# Reshaping an Antibody Against a Bacterial HPt Domain, Change by Change

The target is an HPt domain-containing protein from an unclassified *Brevundimonas*; the sequence may be one domain of it.

Target: MTDPLEALRARFIERCRTDLAVLKAAPDEAELALTIHRLAGSAGSFGFPTISAIAADIDMSLRSGDARSREQLDNLIRVLEDAFTG

Starting antibody, heavy chain (HC) and light chain (LC), each numbered sequentially: VH: QVQLVQSGAEVKKPGSSVKVSCKASGGSSGIYSISWVRQAPGQGLEWMGGILPILGGINYAQKFQGRVTITADESTSTAYMELSSLRSEDTAVYYCARPLFFYDDDSGNYVLITDIWGQGTTVTVSS VL: QSALTQPASVSASPGQSITISCTGTSSNIGLYDDVSWYQQHPGKAPKLLIFDVSKRPSGVSHRFSGSKSGNTASLTISGLQAEDEADYYCASDLLFDYRVFGTGTKVTVL

Folding the sequences together gives this model.
Amino acid sequence: MTDPLEALRARFIERCRTDLAVLKAAPDEAELALTIHRLAGSAGSFGFPTISAIAADIDMSLRSGDARSREQLDNLIRVLEDAFTG
Amino acid sequence: QVQLVQSGAEVKKPGSSVKVSCKASGGSSGIYSISWVRQAPGQGLEWMGGILPILGGINYAQKFQGRVTITADESTSTAYMELSSLRSEDTAVYYCARPLFFYDDDSGNYVLITDIWGQGTTVTVSS
Amino acid sequence: QSALTQPASVSASPGQSITISCTGTSSNIGLYDDVSWYQQHPGKAPKLLIFDVSKRPSGVSHRFSGSKSGNTASLTISGLQAEDEADYYCASDLLFDYRVFGTGTKVTVL
């Protein structure tokens, strides 16, 4: 019997696959900021602390007005691919 | 059957803080997410943040980051939202809400079927 | 945070059908199927009408239906009744995760 937390986790994982697609499609600044903030806030709770940490660094840079690096975003994409695609 | 009961109305001065509670009752089991949403007079719904207590997950809307603190007490099935440095534009009705899951025989899994909302807590900020 | 765009108001006579639009971006409506619709009567908490684009909670009338195309979600109310006079909000996401509400639509039954 599947536990309700498992249902929540499954919905989170499916959202992460969509987040990956959004990030790979060169989103505008608003779309990027929203996707990053959401990942930073929730990924750690669902058992993805590396994703959470990378997203949090990017989120902080976006909120403070600091330029984000392409290296940080590329790293996040790689980690998402490793976790959620085959 | 499951109900969310919120604490009573509050009148606050600018610069102070308010803490609103949201207690689940009526046969609630398992801990799911709790969202906090506010609505200023004559305005739309505004999401403030949410918590998934059993996993320790918390997410805040960017607008409220730094002013809002969302917590939960699993032993009393109660969630809390605290908003600090209150301003007159924080005058609103504050709602809590949570998803409701049901075991679906066809899929063999729990599925989301609705959410439920508390009755709302009016917070008035005036000098 | 960006709000999802809805018309400010829609009106029709009893028995008619109306459709309320909810326009976002690929990153909230277009690529995600966690789209919901809420009904709110004055002084009351919102009530969920539609989730996951088109699913109805138990007890919600089949007069309410949802769909989406591209970056626009739609709520259709068929057979309009006096009690349908309320405010309607779309939203993305039902979980504790980040959520964006639409700007709201006031439905008036003439």
């Amino acid at each position: 019997m599947t536990d309700p937390l498992e249902a929540l986790r499954a919905r989170f994982i499916e959202r992460c696959r969509t987040d990956l697609a959004v990030l790979k499609a060169a989103p505008d600044e608003a779309e990027l900021a929203l996707t990053i903030h959401r990942l930073a806030g929730s990924a750690g709770s669902f058992g993805f602390p590396t994703i959470s940490a990378i997203a949090a660094d990017i989120d902080m840079s976006l909120r403070s007005g600091d330029a984000r690096s392409r290296e940080q975003l590329d790293n996040l994409i790689r980690v998402l691919e490793d976790a959620f695609t085959g | 059957q499951v109900q969310l009961v919120q604490s009573g109305a509050e009148v606050k001065k600018p610069g102070s803080s308010v803490k609103v509670s949201c207690k689940a009752s009526g046969g609630s089991s398992g801990i799911y997410s709790i969202s906090w949403v506010r609505q200023a007079p004559g305005q739309g719904l505004e999401w403030m943040g949410g918590i998934l207590p059993i996993l320790g997950g918390i997410n805040y809307a960017q607008k409220f980051q730094g002013r809002v603190t969302i917590t939960a007490d699993e032993s009393t099935s109660t969630a809390y939202m605290e908003l600090s440095s209150l301003r007159s534009e924080d005058t609103a009705v504050y709602y809590c809400a949570r998803p409701l899951f049901f075991y679906d025989d066809d899929s063999g899994n729990y599925v989301l079927i609705t959410d439920i909302w508390g009755q709302g807590t009016t917070v008035t900020v005036s000098s | 945070q960006s709000a999802l765009t809805q018309p400010a108001s829609v009106s029709a006579s009893p028995g008619q059908s109306i459709t309320i639009s909810c326009t976002g971006t690929s990153s909230n409506i277009g690529l995600y199927d966690d789209v919901s619709w809420y009904q709110q009567h004055p002084g009351k908490a919102p009530k969920l009408l539609i989730f996951d684009v088109s699913k109805r909670p138990s007890g919600v009338s089949h007069r309410f239906s949802g769909s989406k195309s591209g970056n626009t979600a739609s709520l259709t109310i068929s057979g309009l009744q006096a009690e349908d006079e309320a405010d309607y909000y779309c939203a993305s996401d039902l979980l504790f995760d980040y959520r964006v509400f639409g700007t709201g639509t006031k439905v008036t039954v003439l």

Every structure and every shift in binding described here was computed, not measured.

## 1. HC L55I + LC S26G + LC Y98E

Step 1 combined L55I in CDR-H2, S26G in CDR-L1 and Y98E in CDR-L3. The set was predicted to bind more weakly than the starting antibody, which stayed the current lead. HC Leu55 had packed against the target's Ser45 and Phe46, LC Ser26 had hydrogen-bonded to its Glu31, and LC Tyr98 had rested on its Leu34, His37 and Arg38. The new pose was too uncertain to show what replaced these contacts. Losing the aromatic ring at LC 98 may have cost packing.

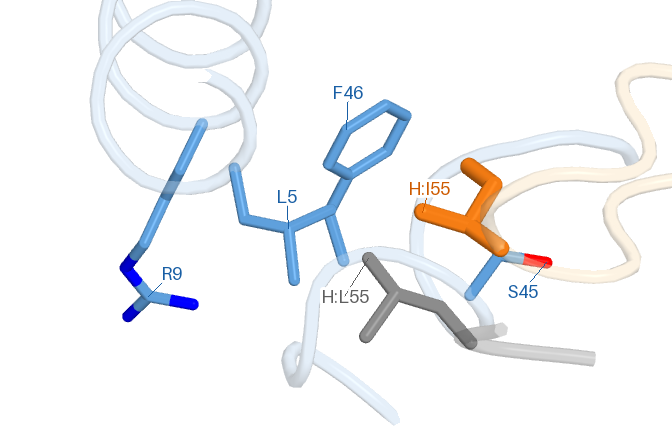
HC L55I, with the old side chain in gray, the new one in orange and the target's Leu5, Arg9, Ser45 and Phe46 in blue. Only one of the repeated predictions is pictured each time, with dashes for its possible hydrogen bonds; the text follows the consensus of the predictions, so the two can differ.

## 2. HC L52P + LC S26N

Step 2 joined L52P in CDR-H2 to S26N in CDR-L1. Predicted binding was reduced, so the starting antibody remained the current lead. HC Leu52 had packed on the target's Phe46, and LC Ser26 had hydrogen-bonded to its Glu31. Again the new contacts could not be read with confidence. Proline is smaller than leucine and may have covered Phe46 less well.

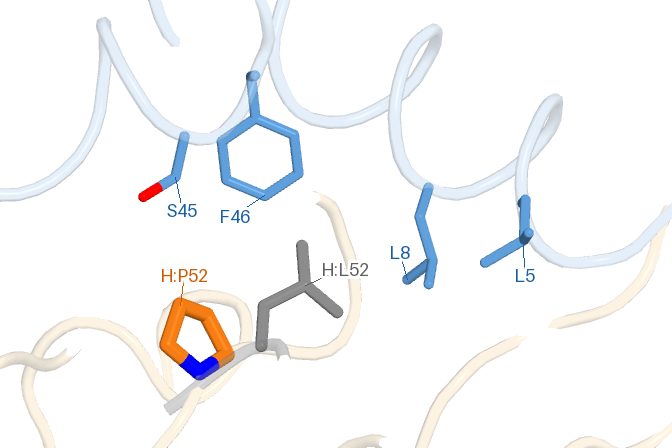
HC L52P near the target's Leu5, Leu8, Ser45 and Phe46.

## 3. HC G57S + HC P99G + LC D34E

Step 3 changed CDR-H2 (G57S), CDR-H3 (P99G) and CDR-L1 (D34E). The modelled interaction got much stronger, and all three changes were carried into a new current lead. The local contacts do not explain so large a gain. HC Gly57 had made a backbone hydrogen bond to the target's Ser45, while Ser57 only grazed Gly41, Ser42 and Ser45. HC 99 had no steady target contact before or after. LC Asp34 had formed salt bridges with Arg11 and Arg15; Glu34 kept only the one with Arg11. Elsewhere, HC Ile31 gained packing on the target's Leu5 and Leu8, and the HC Tyr110 side chain gained a hydrogen bond to the backbone of Thr2. Against that, LC Asp52 lost its salt bridge with Arg11, and LC Phe96 its packing on Phe46.

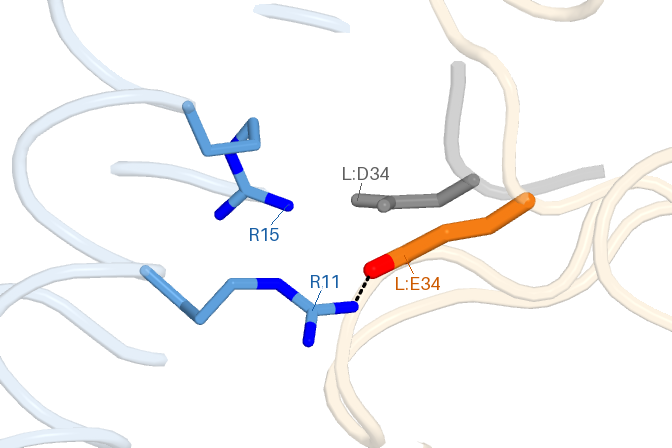
LC D34E beside the target's Arg11 and Arg15.

## 4. HC S57H + HC Y110V

Step 4 paired S57H in CDR-H2 with Y110V in CDR-H3. It was predicted to bind far more weakly, and the current lead stood. His57 actually gained contacts: hydrogen bonds to the target's Ser45 and the backbone of Gly41, plus packing on Ser42 and Ser45. HC Tyr110 had hydrogen-bonded to the backbone of Thr2 and packed on Thr2, Pro4 and Ala7, whereas Val110 packed on Ala7 and Leu8. Valine has no hydroxyl to replace the lost hydrogen bond, which may be part of the cost.

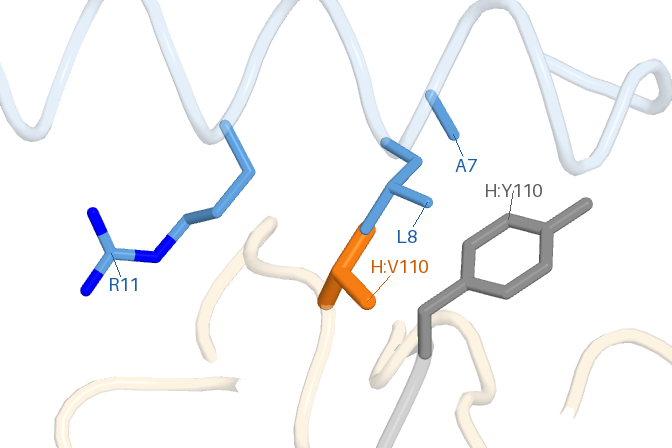
HC Y110V near the target's Ala7, Leu8 and Arg11, with the old binder laid onto the new pose.

## 5. HC F101L + HC Y103G + LC L95D

Step 5 made two CDR-H3 changes, F101L and Y103G, and one in CDR-L3, L95D. The result was a predicted loss, and the current lead was kept. HC Phe101 had packed on the target's Ala7, Leu8 and Arg11; Leu101 packed on Pro4 instead. HC Tyr103 had touched Met1, but Gly103 held nothing steadily. LC Leu95 had lain against Arg11 and Phe12, while Asp95 formed a salt bridge with Arg15 and packed on Arg38. Meanwhile, LC Asp97 lost its own salt bridge with Arg15. The two smaller heavy-chain residues probably offered less surface for packing.

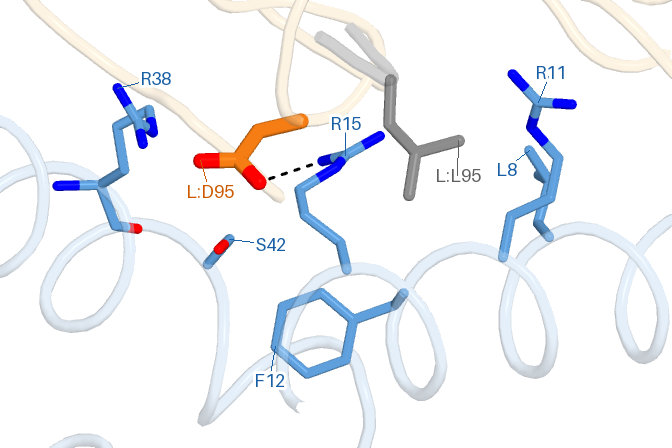
LC L95D among the target's Leu8, Arg11, Phe12, Arg15, Arg38 and Ser42.

## 6. LC G30R + LC L95D

Step 6 put G30R in CDR-L1 and tried L95D in CDR-L3 again, this time with HC Phe101 and Tyr103 intact. Binding was predicted to improve, and both changes joined the current lead. Yet neither new side chain held a steady target contact, and Leu95's packing on the target's Arg11 and Phe12 was gone. LC Phe96 gained packing on Leu8, while LC Ser26 lost its hydrogen bond to Glu31. These contacts do not account for the gain. Aspartate's negative charge may suit the nearby arginines even without a settled contact.

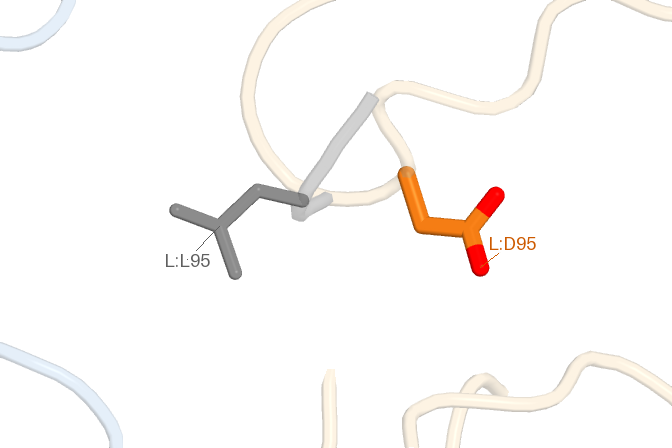
LC L95D, with the old binder laid onto the new pose and no target residue close enough to be drawn.

## 7. HC S33T + HC L100D + LC L94I

Step 7 changed CDR-H1 (S33T), CDR-H3 (L100D) and CDR-L3 (L94I). The trio was predicted to impair binding, so the current lead was unchanged. HC 33 and HC 100 lacked steady target contacts before and after, and both Leu94 and Ile94 packed on the target's Arg38. The visible losses lay elsewhere: HC Tyr103 left Met1, and LC Thr25 lost a hydrogen bond to Glu31. The contacts at the changed positions do not explain the result.

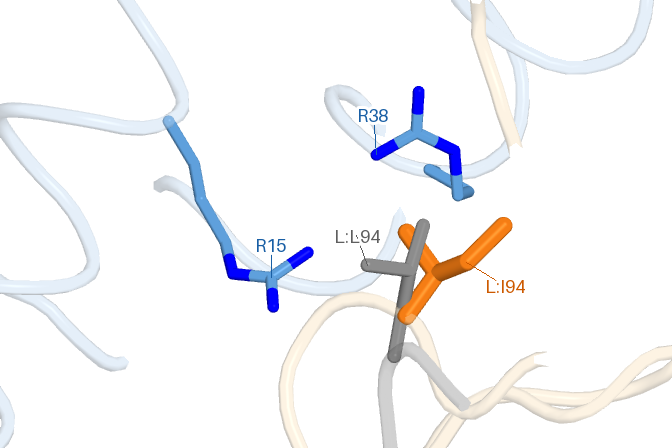
LC L94I beside the target's Arg15 and Arg38.

## 8. HC L55N + LC Y32I + LC Y98F

Step 8 altered CDR-H2 (L55N), CDR-L1 (Y32I) and CDR-L3 (Y98F). Predicted binding was essentially unchanged, and the current lead stayed in place. HC Leu55 had packed on the target's Leu5 and Phe46; Asn55 made only light contact with them and Ser45. LC Tyr32 had packed on Arg15, Thr18 and Val22 and hydrogen-bonded to Asp19 and Arg38, all of which Ile32 gave up. LC Phe98 kept Tyr98's packing on Leu34 and Arg38 and added His37, plausibly because it keeps the aromatic ring.

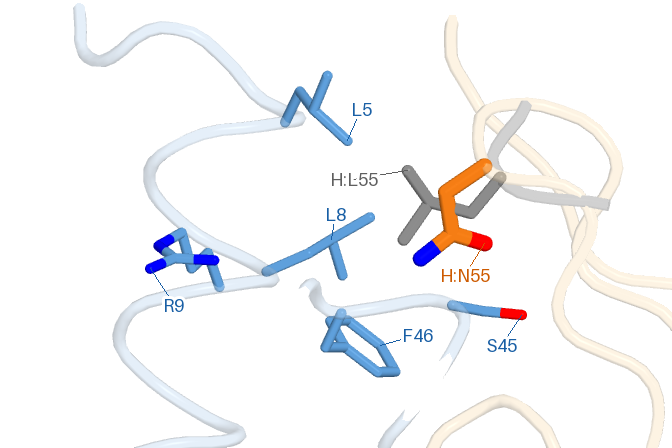
HC L55N near the target's Leu5, Leu8, Arg9, Ser45 and Phe46.

## 9. HC I54A + HC L112W

Step 9 combined I54A in CDR-H2 with L112W in CDR-H3. The prediction showed no real difference, and the current lead was retained. HC Ile54 had no steady contact, and Ala54 merely grazed the target's Leu5. HC Leu112 had lightly touched Arg11, whereas Trp112 packed on both Leu8 and Arg11, as its larger aromatic surface might allow. The HC Tyr110 backbone gained a hydrogen bond to Arg11, but its packing on Thr2 was lost, as was HC Leu55's on Leu5.

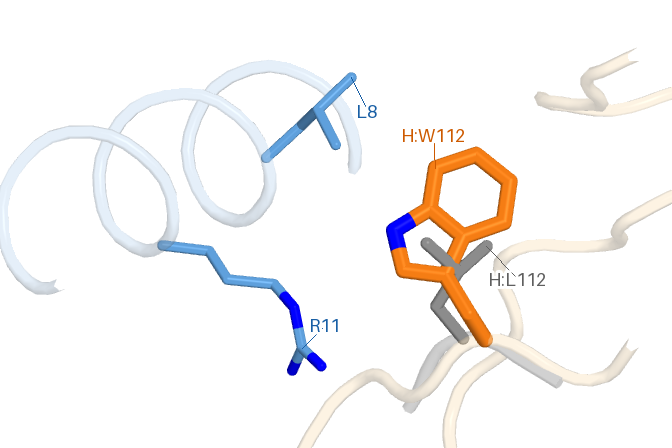
HC L112W against the target's Leu8 and Arg11.

## 10. HC F101Y + LC F96G + LC Y98K

Step 10 changed F101Y in CDR-H3 and F96G and Y98K in CDR-L3. A large predicted loss followed, leaving the current lead as it was. HC Phe101 had packed on the target's Ala7, Leu8 and Arg11, LC Phe96 on Leu8, and LC Tyr98 on Leu34 and Arg38. The new pose was too unsure to assign replacements. Removing two aromatic rings from CDR-L3 may have stripped away much of its packing.

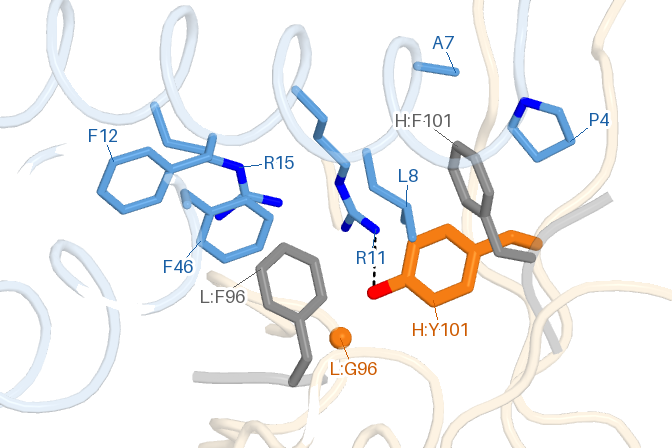
HC F101Y and LC F96G near the target's Pro4, Ala7, Leu8, Arg11, Phe12, Arg15 and Phe46.

## 11. HC I31Y + LC L94Y + LC D97Q

Step 11 changed CDR-H1 (I31Y) and two CDR-L3 residues (L94Y and D97Q). The modelled interaction got weaker, and the current lead held. HC Ile31 had packed on the target's Pro4, Leu5 and Leu8; Tyr31 kept only Pro4. LC Leu94 had packed on Arg38, and Tyr94 added Arg15 and Asp19, with a hydrogen bond to Asp19. LC Asp97 had formed a salt bridge with Arg15 and a hydrogen bond to Ser42, but Gln97 only skimmed Ser42 and Phe46. Uncharged glutamine cannot form that salt bridge, a likely contributor to the loss.

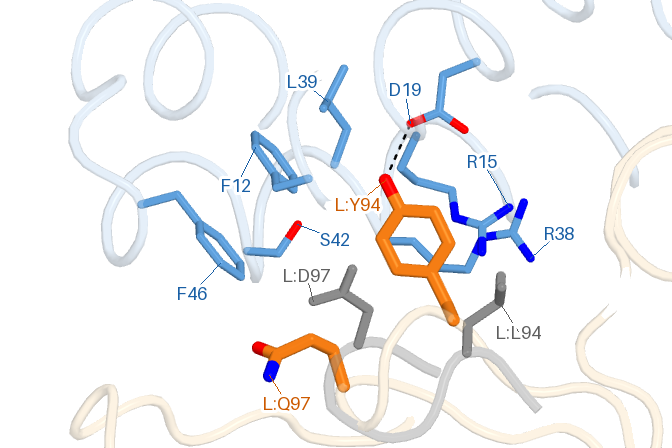
LC L94Y and D97Q among the target's Phe12, Arg15, Asp19, Arg38, Leu39, Ser42 and Phe46.

## 12. HC Y103I + LC S27W + LC Y98L

Step 12 changed CDR-H3 (Y103I), CDR-L1 (S27W) and CDR-L3 (Y98L). It was predicted to bind much more weakly, so the current lead remained. HC Tyr103 had packed on the target's Met1. LC Ser27 had packed on Glu31 and hydrogen-bonded to it through its backbone, and LC Tyr98 had packed on Leu34 and Arg38. No replacement contacts could be trusted. Tryptophan is far bulkier than serine and may have fitted poorly beside Glu31.

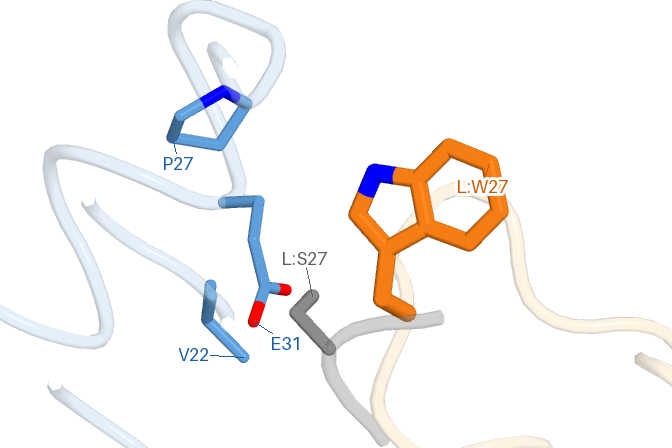
LC S27W near the target's Val22, Pro27 and Glu31.

## 13. HC L52F + HC L112W

Step 13 tested L52F in CDR-H2 with L112W in CDR-H3. Predicted binding was reduced, and the current lead was not replaced. HC Leu52 had lightly touched the target's Leu8 and Phe46; Phe52 packed on Leu8 alone. Trp112 again packed on Leu8 and Arg11. However, HC Ile31 lost its packing on Leu8 and HC Leu55 its packing on Leu5. The larger Phe52 may have crowded these neighbors.

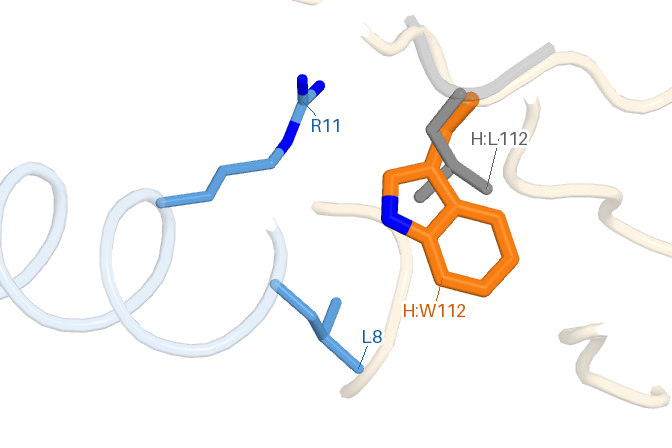
HC L112W, here made alongside L52F, with the target's Leu8 and Arg11.

## 14. HC S28T + HC D105T + HC L112W

Step 14 joined S28T in CDR-H1 to D105T and L112W in CDR-H3. This brought a predicted gain, and all three changes entered the new current lead. Neither HC 28 nor HC 105 had a steady target contact before or after. HC Trp112 packed on the target's Leu8, where Leu112 had only grazed Arg11. HC Ser57 gained a hydrogen bond to Ser45, and the HC Tyr110 backbone gained one to Arg11. Some light-chain contacts were lost, including Phe96's packing on Leu8. Tryptophan's broad hydrophobic surface may help at Leu8, but its share of the gain was not isolated.

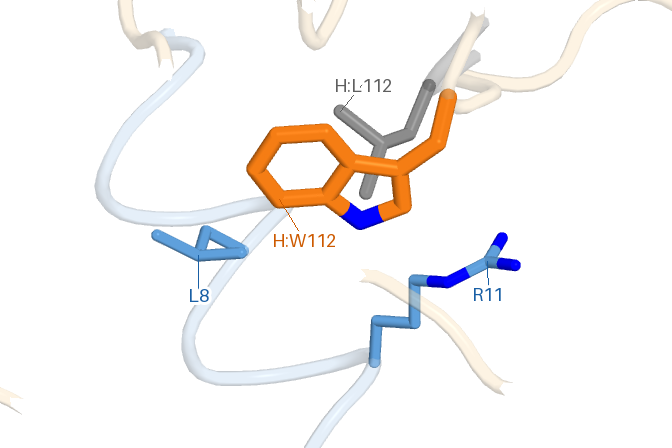
HC L112W, made with S28T and D105T, beside the target's Leu8 and Arg11.

## 15. HC I54A + HC F101L + LC K55R

Step 15 changed CDR-H2 (I54A), CDR-H3 (F101L) and CDR-L2 (K55R). The combination was predicted to bind more weakly, and the current lead was kept. Ile54 and Ala54 alike only grazed the target's Leu5, and LC 55 had no steady contact either way. HC Phe101 had packed on Ala7, Leu8 and Arg11; Leu101 held Leu8 and picked up Pro4 but lost the other two. Leucine's smaller, non-aromatic side chain may not span the same surface.

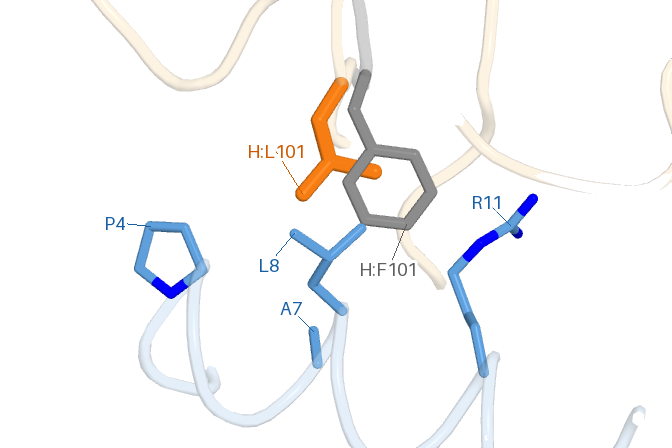
HC F101L, made with I54A and LC K55R, near the target's Pro4, Ala7, Leu8 and Arg11.

## 16. HC F101L + LC N28A

Step 16 returned to F101L in CDR-H3, now with N28A in CDR-L1. Binding was predicted to be impaired, so the current lead persisted. Leu101 again exchanged the target's Ala7 and Arg11 for Pro4 while keeping Leu8. LC Asn28 had brushed the target's Asp28, and Ala28 packed on Glu31. LC Asp95 also lost packing on Arg11, and LC Asp97 its hydrogen bond to Ser42. The reduced reach of leucine remains a plausible reason.

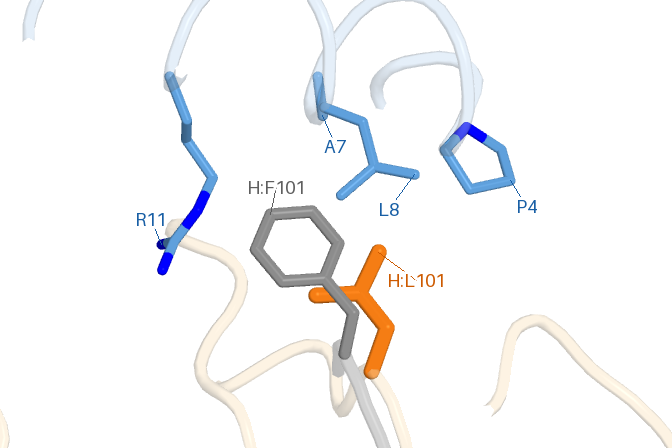
HC F101L, made with LC N28A, near the target's Pro4, Ala7, Leu8 and Arg11.

## 17. HC L52F + HC I54A + LC L94I

Step 17 combined L52F and I54A in CDR-H2 with L94I in CDR-L3. There was a large predicted loss, and the current lead survived. HC Leu52 had packed on the target's Leu8 and Phe46, but Phe52 kept only Leu8. HC 54 grazed Leu5 before and after. LC Ile94 kept Leu94's packing on Arg38 and added Arg15. LC Asp97, however, lost its salt bridge with Arg15 and its hydrogen bond to Ser42. Losing that charge pairing may have mattered.

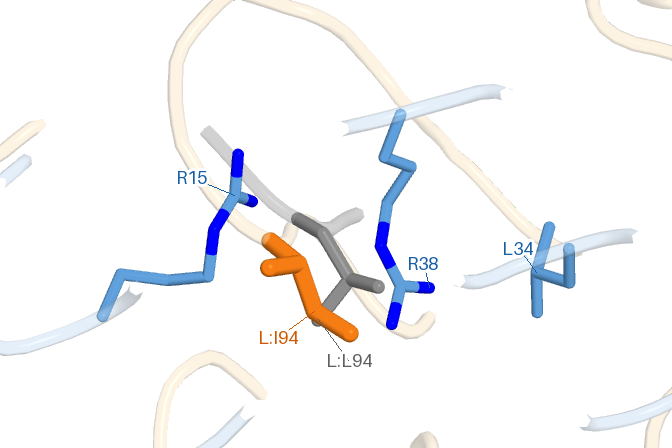
LC L94I, made with HC L52F and I54A, near the target's Arg15, Leu34 and Arg38.

## 18. HC L52F + HC D115E

Step 18 placed L52F in CDR-H2 with D115E in CDR-H3. The pair was predicted to bind far more weakly, leaving the current lead in place. Phe52 once more packed on the target's Leu8 but not Phe46, and HC 115 had no steady contact in either form. LC Asp95 lost its packing on Arg11, although LC residues 25 to 27 gained contacts with Glu31. Phenylalanine's bulk may suit this site less well than leucine.

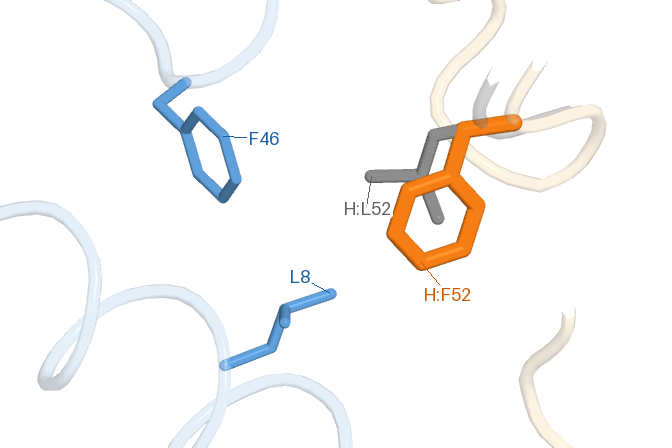
HC L52F beside the target's Leu8 and Phe46.

## The best design and what this target wants

The overall best was the lead set at step 14, predicted to bind far more tightly than the start. It carries HC S28T, G57S, P99G, D105T and L112W, and LC G30R, D34E and L95D. Its modelled interface is only moderately certain.

Final antibody, HC and LC: VH: QVQLVQSGAEVKKPGSSVKVSCKASGGTSGIYSISWVRQAPGQGLEWMGGILPILGSINYAQKFQGRVTITADESTSTAYMELSSLRSEDTAVYYCARGLFFYDTDSGNYVWITDIWGQGTTVTVSS VL: QSALTQPASVSASPGQSITISCTGTSSNIRLYDEVSWYQQHPGKAPKLLIFDVSKRPSGVSHRFSGSKSGNTASLTISGLQAEDEADYYCASDLDFDYRVFGTGTKVTVL

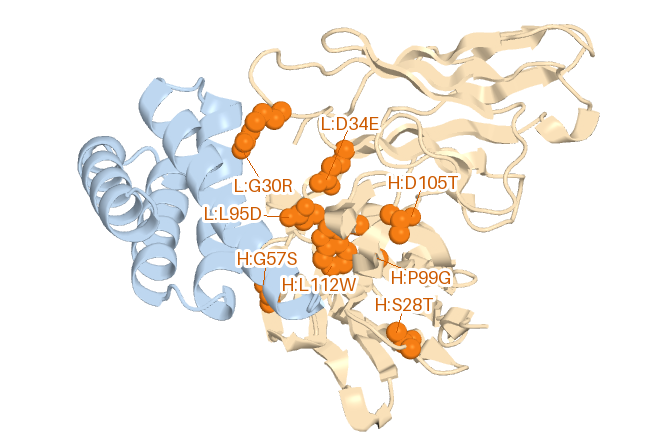
The whole final complex, with the target in pale blue, the binder in pale orange and the side chains that differ from the start as orange spheres.

The predictions favor a hydrophobic heavy-chain face against the target's Pro4, Leu5, Ala7, Leu8 and Phe46. HC 52 favors leucine: proline and phenylalanine both came with losses. HC 101 favors phenylalanine, since leucine and tyrosine each appeared only in weaker sets. Isoleucine at HC 31 and tyrosine at HC 110 also look worth keeping, though each was tested once, in company. Tryptophan at HC 112 packs on Leu8, but its sets ranged from weaker to stronger, so its benefit depends on its partners or remains unproven.

The light chain faces the target's Arg11, Arg15 and Arg38, where acidic side chains make chemical sense. In the final model, LC Glu34 pairs with Arg11, Asp95 with both Arg11 and Arg15, and Asp97 with Arg15. Asp95 appeared in one weaker and one stronger set, so its own effect is uncertain. LC 98 favors an aromatic residue: phenylalanine was tolerated, while glutamate, lysine and leucine all came with losses.

The predictions advise against extra bulk at HC 52, a smaller residue at HC 101, and loss of the ring at LC 98. Because every step mixed changes, these remain leanings to test one at a time.